# Reading an antibody interface on a HEPN domain protein

A lone arginine stands among the lysines, glutamates and hydrophobic side chains of a mostly helical site on a bacterial HEPN domain-containing protein. This is the target of an antibody Fv. All structures and outcomes here are computed, and none has been measured.

Target: MLLAQYRLQQANETYDEAVYLFAGNKNPRSIINRLYYSMFYAVLAILVYEQYTSSKHSGVLSYFNKHFIKKGIFAKEIGRTINEAFELRLSSDYGEYVEISKDQIEPFIRKAHVFINTVREYIKKKTSASGGV

Starting antibody: VH: EVQLVESGGGLVQPGGSLRLSCAASGFTFSDYDIHWVRQAPGKGLEWVAYIDPDDGDTSYADSVKGRFTISADTSKNTAYLQMNSLRAEDTAVYYCARDLTKLYGMKYFAYWGQGTLVTVSS VL: DIQMTQSPSSLSASVGDRVTITCRASQSDSFSLAWYQQKPGKAPKLLIYSVLLRASGVPSRFSGSRSGTDFTLTISSLQPEDFATYYCQQFDDDSVTFGQGTKVEIK

Here is the predicted structure of the unmutated complex.
């Protein structure tokens, strides 16, 4: 599925940007934004295999949480990671002034990496199972 | 406007049963988990149970497991807490609460009812 | 099970003071923590969620932070209406835990 691989590549590239920004001690708001979008693109890669569409982030996340996290396909920690990043991203985009420090963002570097790897393995299995052709 | 209204509290003897109701309005009932949180007189908050009205998924605190049952009727926008084998330590104000967001597993209680008092005493 | 140790259990302060309440979790460096304010005879009110984020209508004098497993609620300039009991709250997959509460009394 070329679209799923394209979305997964977007996820990987966006994650690498976040790591680069983090290593450079750049704005924590920019870092959490990149981490959220890296995971969101990974979710979009999964949704290529689903009969579901939405133009809204909340719709996409709701579908992912209901059909992949709650059903036990992925560990609940995976769902919490993207949901926490979504909440923090909203505050940085729309909200009141909230100081976000590098130390507060740092756990998301590892968690987003785990998220993307989990999705990569899921898509790899999907491609093997359907694509044996 | 989101509203949660508890009812059904009262005086009951140890070993007795009582059913609490949480009538909800102002939101799509099946989209959000509904929680019960209790507070004994002069004490802190204790989470009791939740239900996802969409699929009936539930979880309970260890202190009530096996004695309390949470349920929901989506046609009435109402959650219920059936309390059996009541003990003196179950005496509390019982609050119904809803999560801030639709996101599964994000348990921040933004909306609360006013509470209903349950007294378990001889 | 998440265990929460909230401190102090009570404090007295003057209007204008900076007040800090601490909640120590037994585990987790996640952003799954909230703070609630409760006045006598009233339901709790959500102040802070996701460690950092103020709920709608909450004054900017309230802020949250984290260092490791230590979470703090800070009131930068205490006001008379801030007399209340404060609770931290954390959750994991299937359970929710509240701290024991901190009663804030204004001198």
């Amino acid at each position: 599925m070329l679209l799923a691989q394209y979305r997964l590549q977007q996820a990987n590239e966006t994650y690498d940007e976040a790591v680069y920004l983090f290593a450079g001690n750049k704005n924590p708001r920019s870092i959490i934004n990149r981490l959220y979008y890296s995971m969101f693109y990974a979710v979009l890669a999964i949704l290529v295999y689903e009969q579901y569409t939405s133009s809204k982030h909340s719709g996409v996340l709701s579908y992912f949480n209901k059909h992949f996290i709650k059903k036990g396909i992925f560990a609940k920690e995976i769902g919490r990671t993207i949901n926490e990043a979504f909440e923090l991203r909203l505050s940085s985009d729309y909200g009141e002034y909230v100081e976000i420090s590098k130390d507060q963002i740092e756990p998301f570097i590892r968690k987003a990496h785990v998220f993307i790897n989990t999705v990569r393995e899921y898509i790899k299995k999907k491609t093997s199972a359907s694509g044996g052709v | 406007e989101v509203q949660l209204v508890e009812s059904g509290g009262g005086l009951v003897q140890p070993g007795g049963s009582l059913r609490l109701s949480c009538a909800a309005s102002g939101f799509t009932f099946s989209d959000y988990d509904i929680h019960w949180v209790r507070q004994a007189p002069g004490k802190g908050l204790e989470w009791v149970a939740y239900i996802d009205p969409d699929d009936g998924d539930t979880s309970y605190a260890d202190s009530v497991k096996g004695r309390f049952t949470i349920s929901a009727d989506t046609s009435k926008n109402t959650a219920y807490l059936q309390m059996n084998s009541l003990r003196a330590e179950d005496t509390a104000v019982y609050y119904c609460a809803r999560d801030l967001t639709k996101l599964y597993g994000m348990k921040y209680f933004a909306y609360w009812g006013q509470g209903t008092l349950v007294t378990v005493s001889s | 099970d998440i265990q929460m140790t909230q401190s102090p259990s009570s404090l007295s302060a003057s209007v204008g003071d900076r007040v800090t309440i601490t909640c120590r979790a037994s585990q987790s460096d996640s952003f799954s923590l909230a703070w609630y304010q409760q006045k006598p005879g009233k339901a709790p009110k959500l102040l802070i969620y996701s460690v950092l984020l103020r709920a709608s209508g909450v004054p900017s004098r309230f802020s949250g932070s984290r260092s490791g497993t230590d979470f703090t609620l800070t009131i930068s300039s205490l006001q008379p209406e801030d007399f209340a009991t404060y609770y931290c709250q954390q959750f994991d997959d299937d359970s929710v835990t509240f701290g024991q509460g901190t009663k804030v009394e204004i001198k």

HC and LC mark heavy and light chain residues, numbered sequentially along each chain; unmarked residues are the target's. Each variant is compared with the baseline, the best design so far.

## LC Asp29 to Arg, Ser30 to Thr, Phe31 to Val and Leu53 to Arg

Problem: What follows from these changes to CDR-L1 and CDR-L2?

Solution: Predicted affinity decreases sharply, and no reliable pose emerges. In the baseline, LC Phe31 lies against Glu84, Leu88, Gln104 and Phe108, and LC Leu53 against Glu87, Leu88 and Ser91. Shrinking one and charging the other may spoil the hydrophobic cover around Leu88.

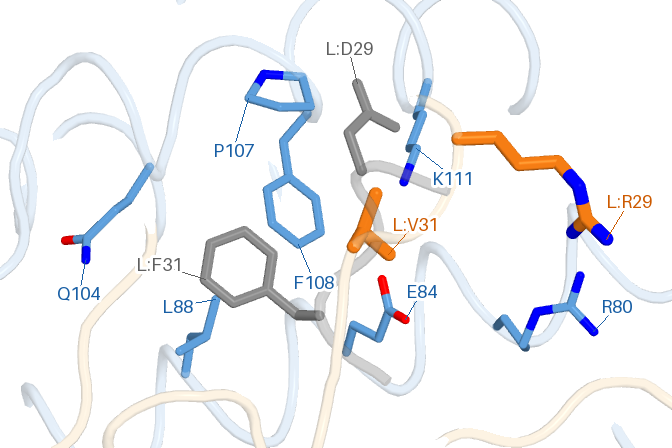
LC Phe31 to Val and Asp29 to Arg on the earlier pose near Leu88, Pro107 and Phe108, with old side chains gray, new ones orange and target residues blue. Dashes in these pictures mark polar contacts in a single prediction; the text goes by what most predictions agree on, which may be fewer bonds.

## HC Lys107 to Arg and LC Asp29 to Ile

Problem: How does this pairing in CDR-H3 and CDR-L1 fare?

Solution: It ranks better and becomes the baseline. Neither new side chain holds a target contact, and LC position 29 leaves Pro107. The benefit may be indirect: HC Asp52 and HC Asp57 gain salt bridges to Lys66 and Lys70 respectively, and HC Leu103 reaches Leu61.

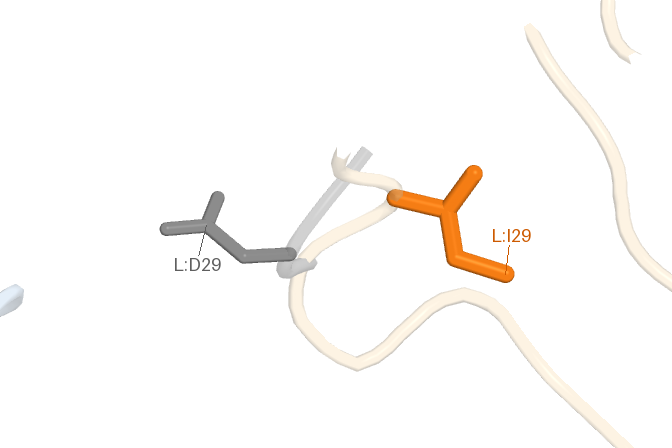
LC Asp29 to Ile, with the old binder laid onto the new pose and no target residue close enough to draw.

## HC Leu100 to Asn and LC Phe91 to Tyr

Problem: What does extra polarity in both CDR3 loops do?

Solution: The ranking is essentially unchanged, so the baseline stays. Neither position engages the target consistently, before or after. HC Tyr108 and LC Tyr49 pick up Glu87 while LC Asp93 loses its salt bridge to Arg80, perhaps an even trade.

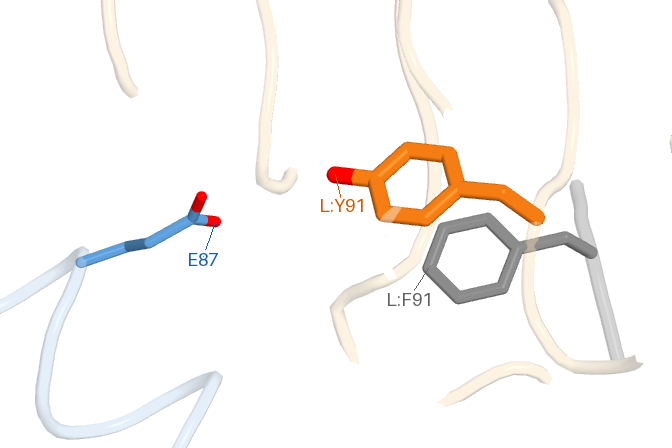
LC Phe91 to Tyr, shown with Glu87.

## HC Leu103 to Phe and LC Leu52 to Ala

Problem: What if one leucine grows and another shrinks?

Solution: The variant underperforms badly in silico. The phenylalanine keeps Leu61, Asn83 and Phe86 and adds Ser58 and Ser62, but neighboring HC Tyr104 loses Asn65. The alanine only grazes Gln104, where leucine rested. The ring may crowd its site, or the alanine may leave a gap.

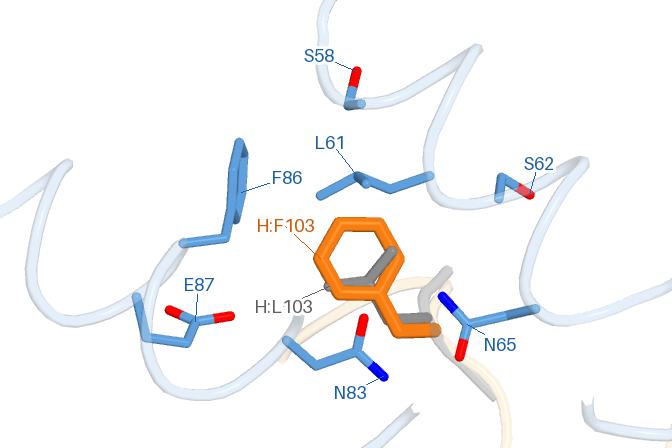
HC Leu103 to Phe among Ser58, Leu61, Ser62, Asn83 and Phe86.

## HC Thr101 to Ala with LC Ser32 to Lys, Tyr49 to Arg and Asp92 to Glu

Problem: How does a set that adds two positive charges perform?

Solution: It comes out far behind in the prediction, without a dependable pose. LC Ser32 had hydrogen-bonded to Glu84, while the other three only brushed Glu87, Tyr94 or Arg80. Positive charges near glutamates look complementary, but these long side chains may not fit.

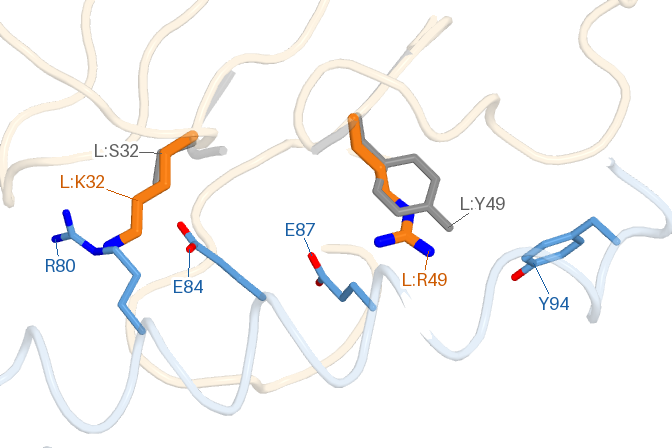
LC Ser32 to Lys and Tyr49 to Arg on the earlier pose, near Glu84 and Glu87.

## HC Tyr104 to Ala and LC Leu52 to Arg

Problem: What happens with a smaller CDR-H3 residue and a charged CDR-L2 residue?

Solution: The modelled interaction gets much weaker, and the pose is uncertain. HC Tyr104 had covered Asn65, Ile69 and Lys70, a surface alanine cannot span. Replacing the leucine against Gln104 could also contribute.

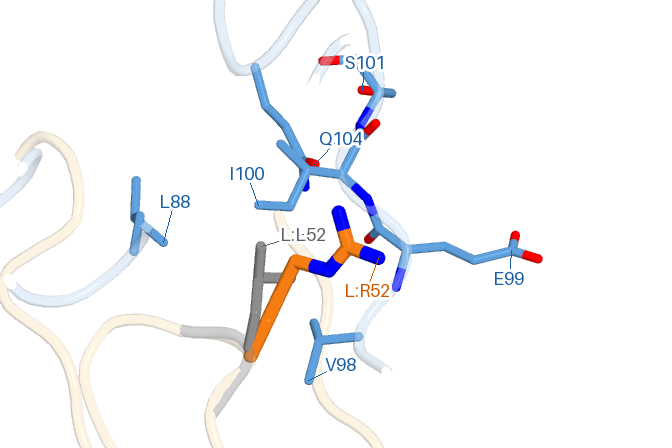
LC Leu52 to Arg on the earlier pose, near Val98, Ile100 and Gln104.

## HC Leu100 to Asn with LC Val51 to Ala, Phe91 to Tyr and Asp92 to Tyr

Problem: How does the earlier CDR3 pair do with two further changes?

Solution: Predicted affinity increases, and all four changes enter the baseline. Where aspartate merely skimmed Arg80, LC Tyr92 rests against it and shares a backbone hydrogen bond. Aromatic rings suit arginine's flat, charged end. The other three make no lasting contact, though HC Met106, HC Tyr108 and LC Tyr49 gain Glu87. Since the pair alone was neutral, LC Tyr92 is a plausible contributor, but LC Ala51 cannot be excluded.

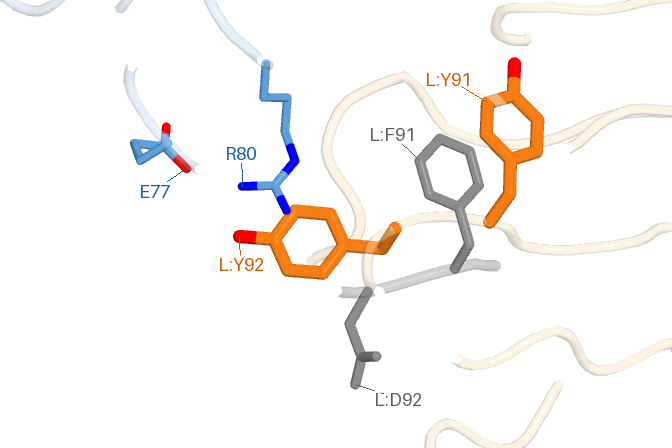
LC Asp92 to Tyr and Phe91 to Tyr, shown with Glu77 and Arg80.

## HC Tyr104 to Phe with LC Phe31 to Tyr, Tyr49 to Leu and Asp94 to Tyr

Problem: What comes of reshuffling the aromatics?

Solution: The variant ranks far worse. HC Phe104 keeps Asn65 and Ile69 but loses Lys70 and Lys76. LC Tyr31 drops away from the Leu88 and Phe108 patch, and LC Leu49 hardly reaches Glu87. LC Tyr94 touches Lys76 but cannot form aspartate's salt bridge. Any of these losses could matter.

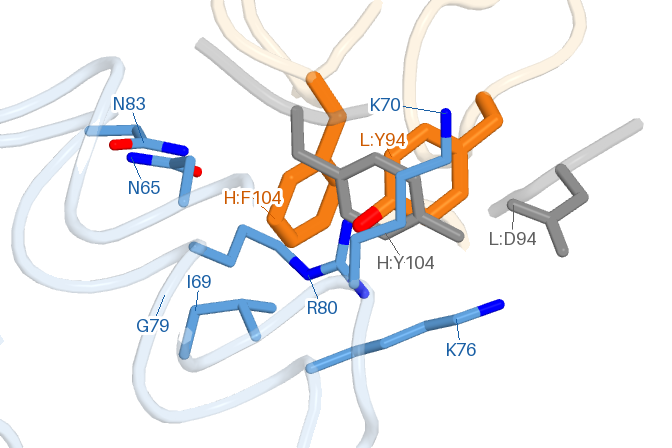
HC Tyr104 to Phe and LC Asp94 to Tyr around Asn65, Ile69, Lys70 and Lys76.

## HC Tyr108 to Leu and LC Asp94 to Tyr

Problem: What if CDR-H3 gives up a tyrosine and CDR-L3 gains one?

Solution: Predicted affinity decreases steeply, with no trustworthy pose. Leucine lacks the hydroxyl for HC Tyr108's hydrogen bond to Glu87, and the charge facing Lys76 is gone again. Both polar pairings may be important.

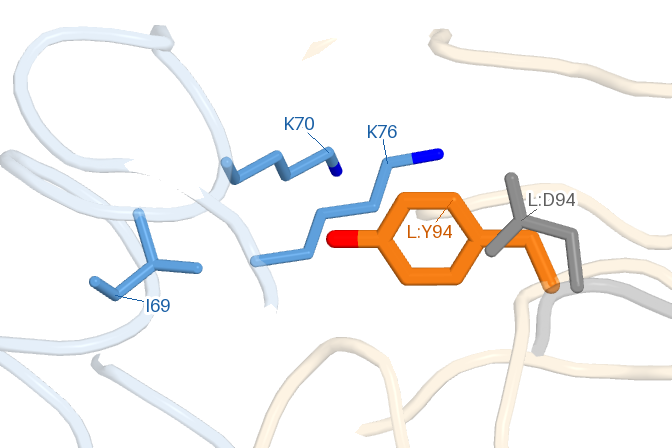
LC Asp94 to Tyr, shown with Ile69, Lys70 and Lys76.

## HC Asp57 to Pro and LC Tyr49 to Trp

Problem: How do a CDR-H2 proline and a framework tryptophan fare?

Solution: They underperform heavily in silico, leaving the binding geometry unresolved. HC Asp57 had lightly touched Lys70, and LC Tyr49 had leaned on Glu87. Proline might distort the acidic loop, or tryptophan might be too bulky.

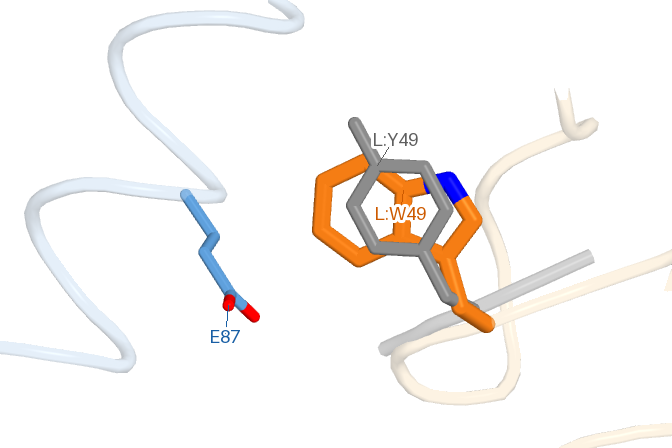
LC Tyr49 to Trp, shown with Glu87.

## LC Ser32 to Tyr and Arg54 to Asn

Problem: What do a larger CDR-L1 residue and a neutral CDR-L2 residue bring?

Solution: The variant comes out behind in the prediction. Serine scarcely met Glu84, whereas tyrosine lies against it and Arg80 and hydrogen-bonds to the Arg80 backbone. Asparagine gives up arginine's faint contacts with Glu96 and Tyr97. Lost charge attraction may matter, but the contacts do not clearly explain the decline.

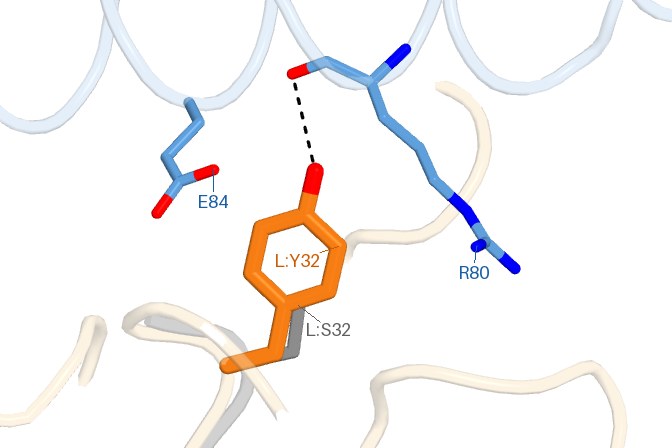
LC Ser32 to Tyr beside Arg80 and Glu84.

## HC Leu103 to Val and Met106 to Ile

Problem: How do beta-branched side chains behave in CDR-H3?

Solution: The modelled interaction gets weaker. Isoleucine preserves methionine's contacts with Asn83 and Glu87, but valine trades Leu61, Asn83 and Phe86 for Asn65. Alongside the phenylalanine variant, this suggests leucine has the best-suited shape, though neither substitution is tested alone.

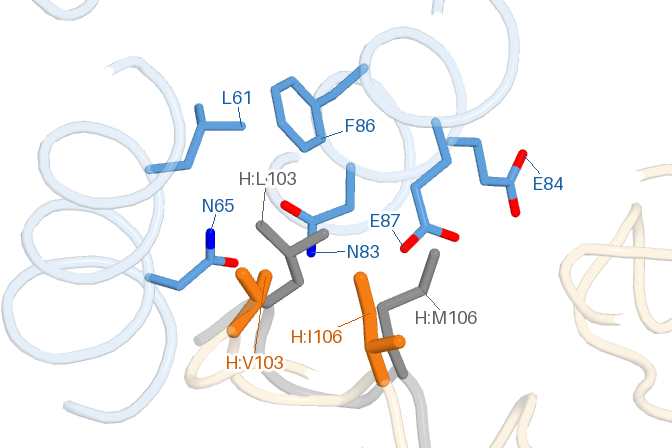
HC Leu103 to Val and Met106 to Ile near Leu61, Asn65, Asn83, Phe86 and Glu87.

## HC Asp52 to Pro with LC Ser50 to Leu, Leu53 to Pro and Tyr92 to Arg

Problem: What is the effect of two prolines, a leucine and an arginine?

Solution: The variant ranks much worse. HC positions 52 and 55 both lose salt bridges to Lys70. LC Leu50 replaces a hydrogen bond to Glu87 with nonpolar contact, and LC Pro53 exchanges Glu87 for Ser91. LC Arg92 gains a salt bridge to Glu84 but sits near the like-charged Arg80. The polar losses and repulsion probably outweigh that gain.

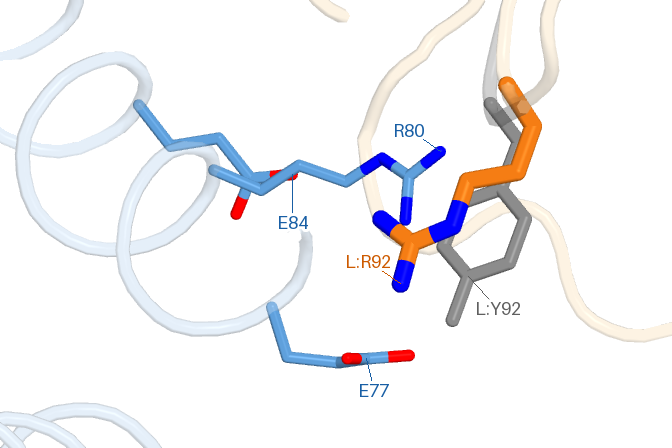
LC Tyr92 to Arg with Glu77, Arg80 and Glu84.

## HC Asp33 to Glu and Asp99 to Pro

Problem: What does replacing aspartates in CDR-H1 and CDR-H3 do?

Solution: The variant outperforms the baseline in silico, and both changes are kept. Neither position holds a target contact before or after, though LC Phe31 gains a backbone hydrogen bond to Glu84. Proline may stiffen CDR-H3, but the contacts leave the cause open.

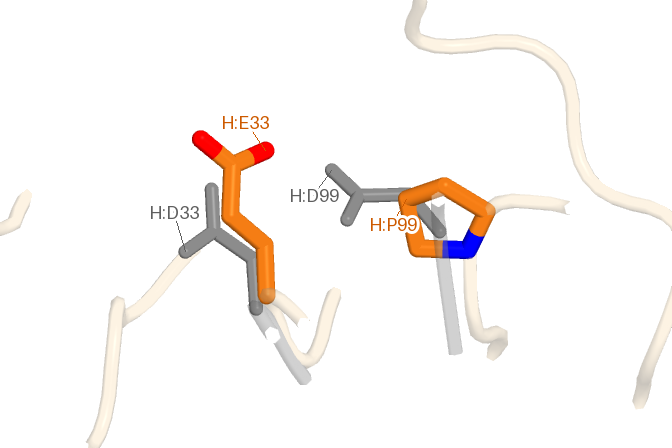
HC Asp33 to Glu and Asp99 to Pro, with no target residue close enough to draw.

## What this target wants

That last variant is the best overall, ranking far better than the start with a confidently predicted interface. It carries HC Glu33, Pro99, Asn100 and Arg107, and LC Ile29, Ala51, Tyr91 and Tyr92.

Final antibody: VH: EVQLVESGGGLVQPGGSLRLSCAASGFTFSDYEIHWVRQAPGKGLEWVAYIDPDDGDTSYADSVKGRFTISADTSKNTAYLQMNSLRAEDTAVYYCARPNTKLYGMRYFAYWGQGTLVTVSS VL: DIQMTQSPSSLSASVGDRVTITCRASQSISFSLAWYQQKPGKAPKLLIYSALLRASGVPSRFSGSRSGTDFTLTISSLQPEDFATYYCQQYYDDSVTFGQGTKVEIK

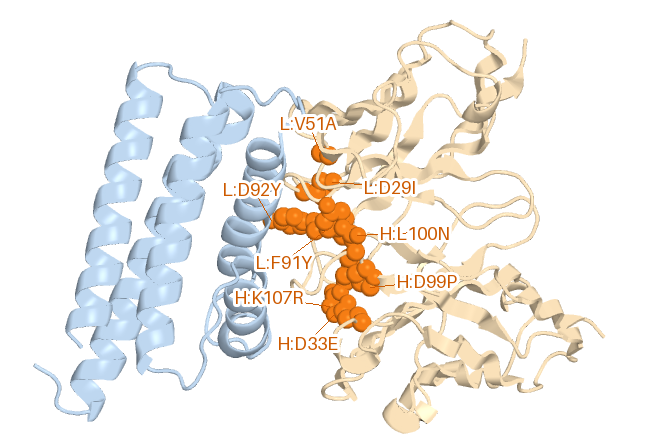
The final complex, with the target pale blue, the binder pale orange and side chains that differ from the start as orange spheres.

The predictions favor charge matching at the edges: HC Asp52, Asp54, Asp55 and Asp57 facing Lys66 and Lys70, LC Asp94 facing Lys76, and LC Arg54 facing Glu96. They favor HC Leu103 against Leu61 and Phe86, HC Tyr104 across Asn65 and Ile69, LC Phe31 against Phe108, and LC Leu53 against Leu88. Glu87 appears to suit hydroxyls from HC Tyr108 and LC Ser50, while Arg80 takes the ring of LC Tyr92.

Resizing those hydrophobic anchors, removing polar partners, adding prolines to CDR-H2 or placing a positive charge beside Arg80 all accompany poorer predictions, although grouped changes make individual blame uncertain. The gains come from variants that preserve the anchors and mostly alter residues with little direct target contact.